User: An asparagine in an arginine-rich helix marks the site of interest on my target, an XRE family transcriptional regulator from the Terrabacteria group. The binder is an antibody Fv.

Target sequence: MNRFGEKLRMLRNQRGLTLRQLGGMLEVDHSYVARLEKGEKMPNVAMVLKISQIFDVSTDVLIKDELEVDDGAAKNY

Starting heavy and light chains: VH: QVQLQESGPGLVAPSQSLSITCTVSGFSLTSWGVNWVRQPPGKGLEWLGMIWTNGRTDYNSALKSRLSISKDNSKSQVFLKMNSLHTDDTARYYCARGNGDGFDYWGQGTTVTVSS VL: DIVLTQSPASLSASVGETVTITCRASGNIHKDLAWYQQKQGKSPQLLVYYADNLEDGVPSRFSGSGSGTQYSLKINSLQPDDFGSYYCQHVAVPITFGGGTKLEIK

Predicted starting complex, target first:
Amino acid sequence: MNRFGEKLRMLRNQRGLTLRQLGGMLEVDHSYVARLEKGEKMPNVAMVLKISQIFDVSTDVLIKDELEVDDGAAKNY
Amino acid sequence: QVQLQESGPGLVAPSQSLSITCTVSGFSLTSWGVNWVRQPPGKGLEWLGMIWTNGRTDYNSALKSRLSISKDNSKSQVFLKMNSLHTDDTARYYCARGNGDGFDYWGQGTTVTVSS
Amino acid sequence: DIVLTQSPASLSASVGETVTITCRASGNIHKDLAWYQQKQGKSPQLLVYYADNLEDGVPSRFSGSGSGTQYSLKINSLQPDDFGSYYCQHVAVPITFGGGTKLEIK
């Protein structure tokens, strides 16, 4: 999963969330979220599942480099 | 490719209302919020407000009583209305795609002059 | 509302020099800060987000730093294309901009 950080940044920005706000939702420090988005850290399975649930996207979309985040789907805040 | 383009009246008389339309392409207003920013000649940037994907708005507190932001998702248009214009409302008005990192795409802006 | 104070208000430097622009916040903004470049007659462009992350396509001679209330933008090896105005921004609502720094190339 080489595009996980890119996809996480896209999902966060579509919701208008700062790194600090997403860190709060994930119950992690915002510097950890920043490192995930930059690809400096890889998420564990529990974190992938939590992100999938928060953004309502399949874990496959987050993990598989050939799948894209839907940039046109409506998301509730 | 993401684009935003402002369309406004150019010249408006004092005490009148300003209406500017931001037309977007390359992204959906159901997926991204849009911000309005103005810049008086030779001066800095001033945030006016934004509209969220769900239609909620936030405004610059000093200007809130005069501002209204709305959108039409199906037409890919965001609207700014400002009432009770003064000559110091003369500025270049921008729309920009907002996110948690800042404004990644901006329109080229439209100049509005408030003059009798 | 967070007030951002930029310094200096204007600055002249030669090509090849290193310059630093500062942005001071009236309260802790927890790195929720962006930097923009605006060239004469153009729209602003995002350079840096979250205080120290470069936006894609921005040259590595740009760097951001800071935390709490004190933030900086550094430009190494200044190029003629770097002429223009620079703005910091607090990115959380209510959104605010610094007063700007005008960079002139000698």

Numbering runs sequentially along each chain. Where does this design stand?

Advisor: The model cannot place it on the target with confidence. Every structure and outcome here is computed, and none is measured. Each step is compared with the working design, meaning the best so far.

User: What does heavy D101Q do in CDR-H3?

Advisor: It ranks lower, so D101 stays. The mutation replaces a negative charge with a longer, neutral amide, but neither version docks reliably, so contacts cannot explain the loss.

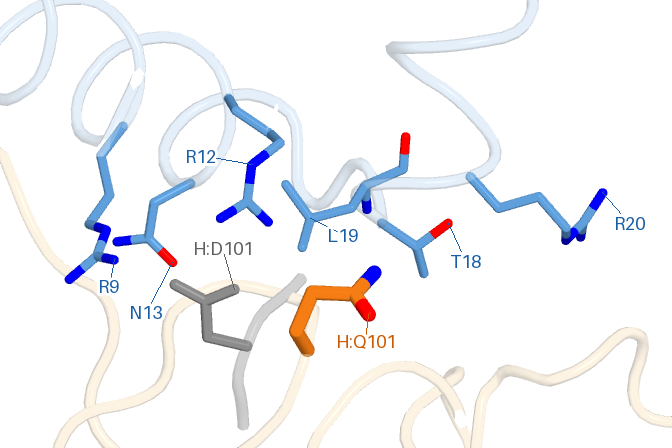
Heavy D101Q, with the old side chain gray, the new one orange and target residues, including R9, R12 and N13, blue. Throughout, dashed lines are the polar contacts of just the one model drawn; the discussion ignores those that don't recur across predictions.

User: And light Y49D, in the framework?

Advisor: That is also a predicted loss, and Y49 remains. An aromatic ring gives way to a short acid, with the pose still too uncertain to show why that matters.

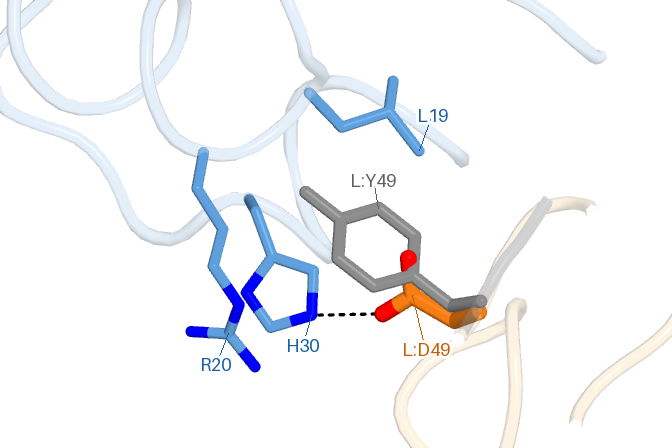
Light Y49D near target L19, R20 and H30, with the old binder laid onto the new pose.

User: How about light D32N in CDR-L1?

Advisor: It comes out behind in the prediction and is dropped. Asparagine is about the size of aspartate but neutral, which suggests the charge is useful, though there are no dependable contacts to check.

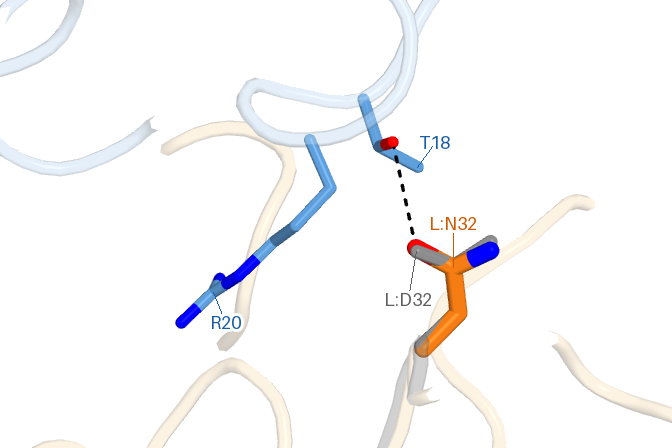
Light D32N near target T18 and R20, with the old binder laid onto the new pose.

User: What happens with heavy N99T in CDR-H3?

Advisor: It ranks higher and becomes the working design. The complex now has a credible pose, with heavy T99 resting against target N13. Threonine's branched side chain may steady the loop there, although the earlier uncertainty prevents a direct comparison.

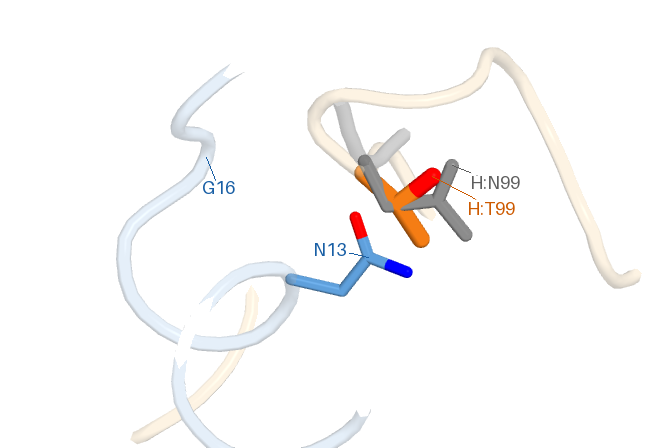
Heavy N99T with target N13 and G16.

User: Suppose heavy D101I and light E55G come together?

Advisor: The pair is far less likely to bind, by the model, and is discarded. In the working design, heavy D101 forms salt bridges with target R9 and R12 and hydrogen-bonds to N13, while light E55 in CDR-L2 also pairs with target R9. Without these acids, the binder has no settled position. Lost charge pairing is a plausible cause, but the blame cannot be divided between the mutations.

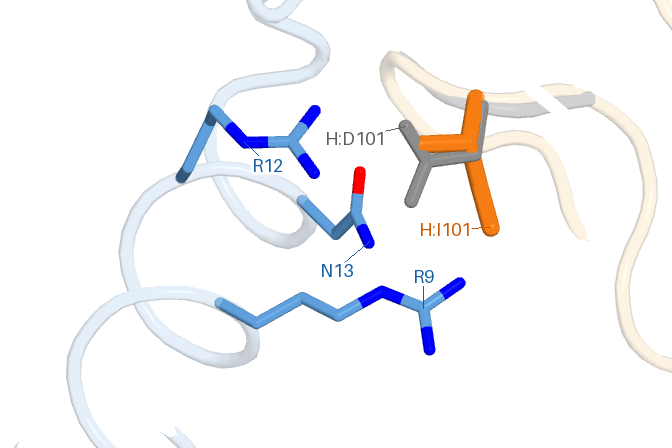
Heavy D101I near target R9, R12 and N13, with the variant laid onto the earlier design's pose.

User: What about light D32F?

Advisor: It brings a large predicted loss, so the aspartate stays. Light D32 lies against target T18 and makes a salt bridge with R20. Phenylalanine is bulky and offers that arginine no countercharge, which may be why the pose becomes uncertain.

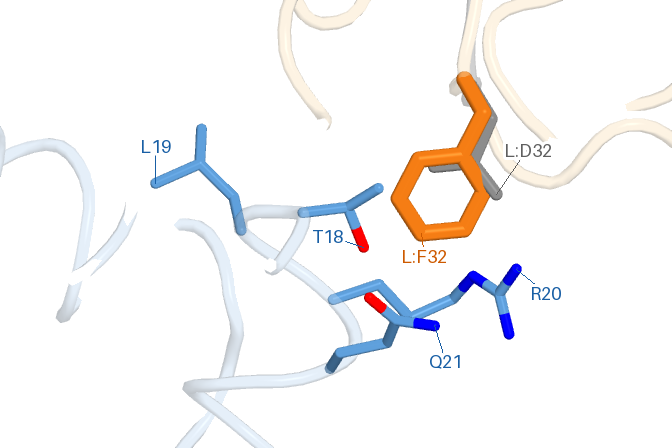
Light D32F near target T18 and R20, with the variant laid onto the earlier design's pose.

User: And light D32E?

Advisor: This one is predicted to bind better and is carried forward. Glutamate keeps the aspartate's contacts, adds a hydrogen bond to target T18 and packs along R20. Elsewhere, heavy W32 now meets target M10, heavy W52 meets target G16, and light Y50 meets target A34. Since asparagine and phenylalanine both fall behind, the position seems to favor an acid, preferably one with longer reach.

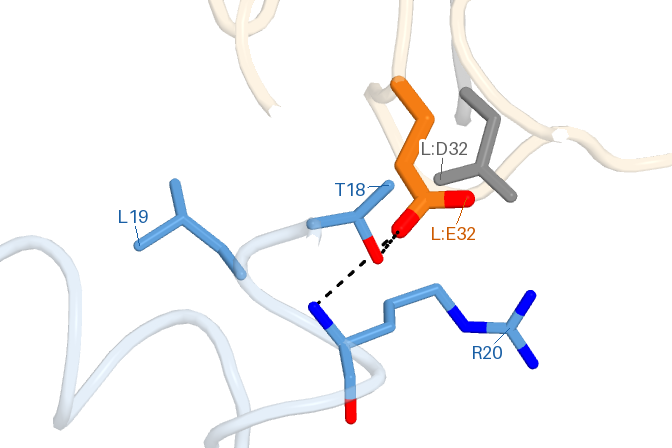
Light D32E with target T18, L19 and R20.

User: How do heavy T99P and G100N fare together?

Advisor: They rank far lower, and neither is kept. Heavy T99 leans on target N13, and the backbone of heavy G100 hydrogen-bonds to that same residue. After the mutations, no trustworthy pose remains. Proline restricts the backbone and asparagine adds bulk, so either could disturb this close fit.

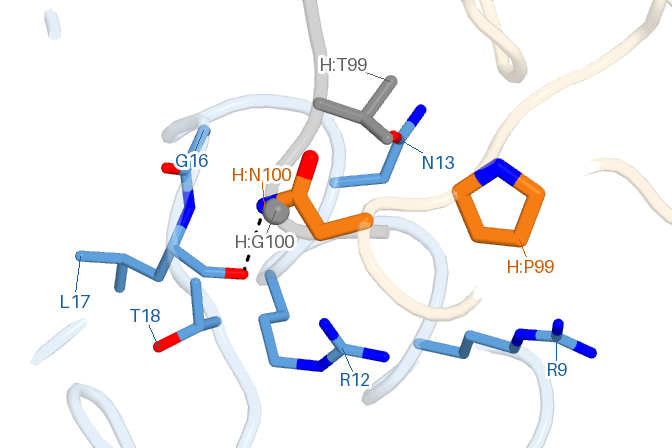
Heavy T99P and G100N with target R9, R12, N13 and G16.

User: What does light N53S do in CDR-L2?

Advisor: It gives a predicted gain and joins the working design. The asparagine only grazes target K38, whereas serine hydrogen-bonds to it. The small hydroxyl side chain is probably better placed to meet the lysine's amino group.

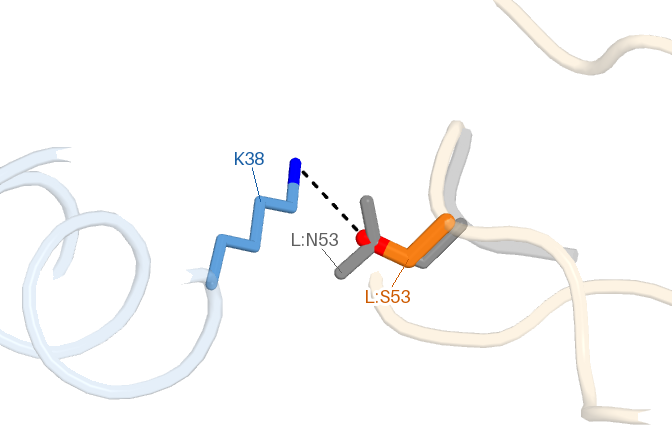
Light N53S with target K38.

User: And light H30Y in CDR-L1?

Advisor: The prediction is essentially level, so histidine stays. Both rings sit against target R20, and tyrosine apparently does the same job without adding much.

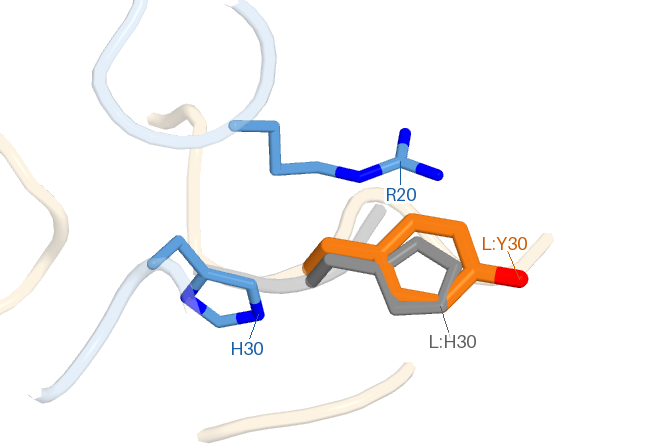
Light H30Y with target R20 and the target's own H30.

User: What about heavy W52Y with T53N, in CDR-H2?

Advisor: Together they come out ahead in the prediction, and both are kept. Heavy Y52 only brushes target R15 and G16, as the tryptophan does by this stage. Heavy N53 retains threonine's faint contact with target Q14 and also skims R15. These contacts hardly explain the gain. Farther away, light E32 gains a hydrogen bond to the backbone of target R20, and light Y49 gains one to target R9. The binder may be settling differently, but neither mutation can be credited alone.

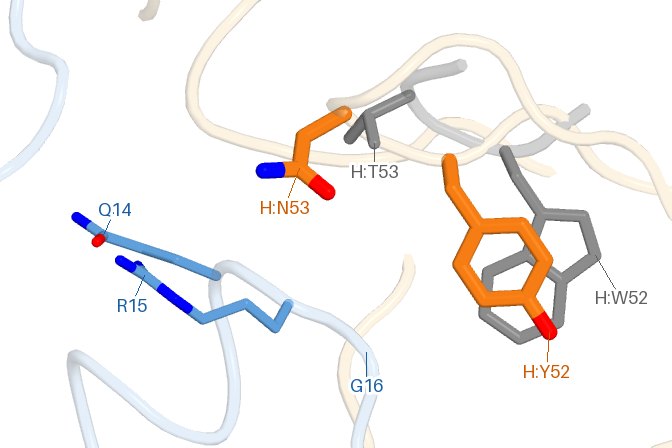
Heavy W52Y and T53N with target Q14, R15 and G16.

User: How does heavy S28R fare in CDR-H1?

Advisor: By the model it is more likely to bind, and it enters the working design. Serine offers just a hydrogen bond between its backbone and that of target G72. Arginine preserves this, packs against G72, forms a salt bridge with target D70 and hydrogen-bonds to the backbone of A73. Nearby, heavy G26 gains a backbone hydrogen bond with target A74, while heavy S31 and W32 close onto target G72. A long, positive side chain appears well suited to this acidic loop.

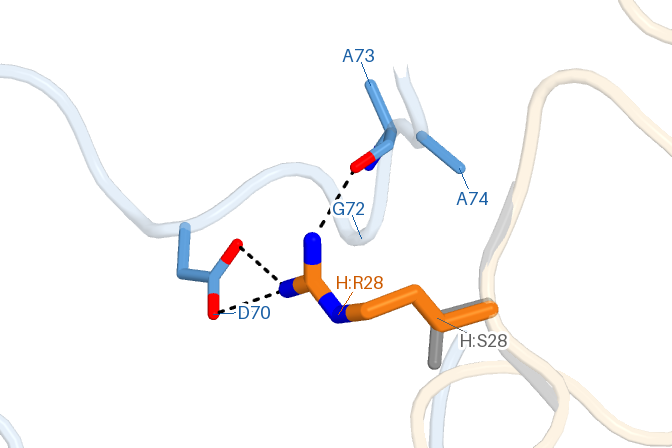
Heavy S28R with target D70, G72, A73 and A74.

User: And heavy S31D, in the same CDR?

Advisor: It is predicted to bind worse, so serine stays. Aspartate still touches target G72, but puts a negative charge near target D70, where repulsion is likely. Heavy G26 loses its bond to target A74, heavy W32 leaves target G72, and light H30 parts from target H30. A salt bridge gained between light E32 and target R20 evidently does not compensate.

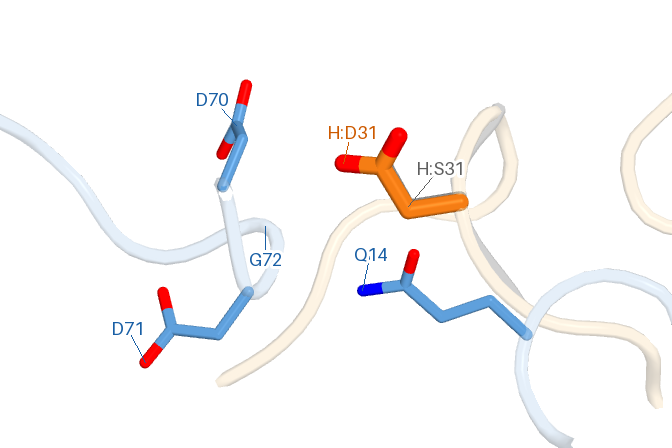
Heavy S31D with target Q14, D70, D71 and G72.

User: What does heavy G100E do?

Advisor: It falls far behind in the prediction and is set aside. Glycine's backbone hydrogen-bonds to target N13, whereas the glutamate variant cannot be placed reliably. Even with target arginines nearby, there may be no room for this acid.

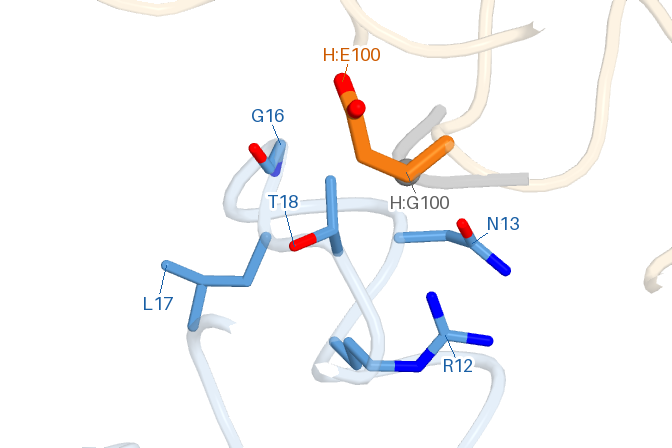
Heavy G100E with target R12, N13, G16, L17 and T18.

User: And heavy G100Y?

Advisor: The predicted loss is again large, and glycine remains. A pose with the backbone bonded to target N13 gives way to an uncertain one. Since acidic and aromatic side chains fare alike, the position probably depends on glycine's small size or backbone freedom.

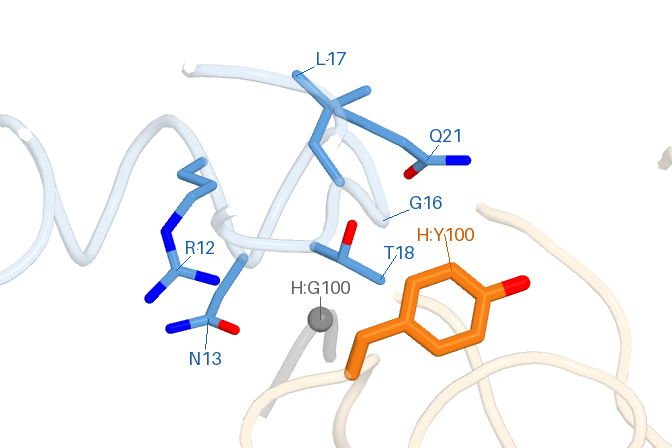
Heavy G100Y with target R12, N13, G16, T18 and Q21.

User: Which design is best overall?

Advisor: It carries heavy S28R, W52Y, T53N and N99T with light D32E and N53S. It ranks far higher than the start, and its interface is predicted with confidence.

Its sequences are: VH: QVQLQESGPGLVAPSQSLSITCTVSGFRLTSWGVNWVRQPPGKGLEWLGMIYNNGRTDYNSALKSRLSISKDNSKSQVFLKMNSLHTDDTARYYCARGTGDGFDYWGQGTTVTVSS VL: DIVLTQSPASLSASVGETVTITCRASGNIHKELAWYQQKQGKSPQLLVYYADSLEDGVPSRFSGSGSGTQYSLKINSLQPDDFGSYYCQHVAVPITFGGGTKLEIK

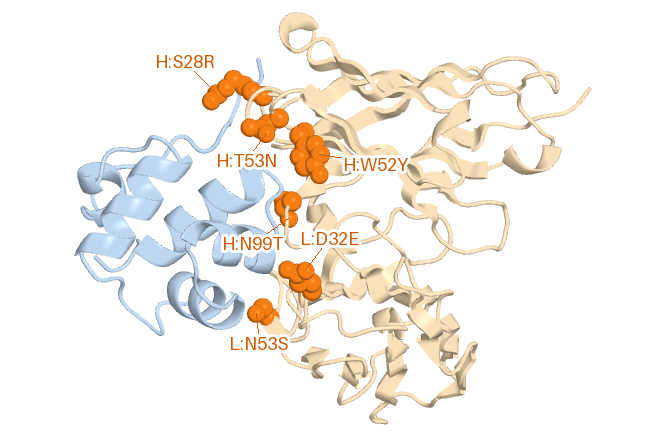
The whole final complex, with the target pale blue, the binder pale orange and side chains that differ from the start as orange spheres.

User: So what does this target want from a binder?

Advisor: The predictions favor a close CDR-H3 fit around target N13: threonine at heavy 99, glycine at heavy 100, and aspartate at heavy 101 to pair with target R9 and R12.

On the light chain, they favor glutamate at 32 beside target T18 and R20, a small hydroxyl at 53 for target K38, and either histidine or tyrosine at 30. Other aromatic residues supply packing and hydrogen bonds: light Y49 at target R9, light Y50 at target L19, H30 and A34, and heavy W32 between the target's N13 helix and its acidic loop. That loop favors arginine at heavy 28, opposite target D70.

The changes to avoid, by the model, are removing the acids that face the target's arginines, putting an acid at heavy 31 or light 49, and giving heavy 100 a side chain.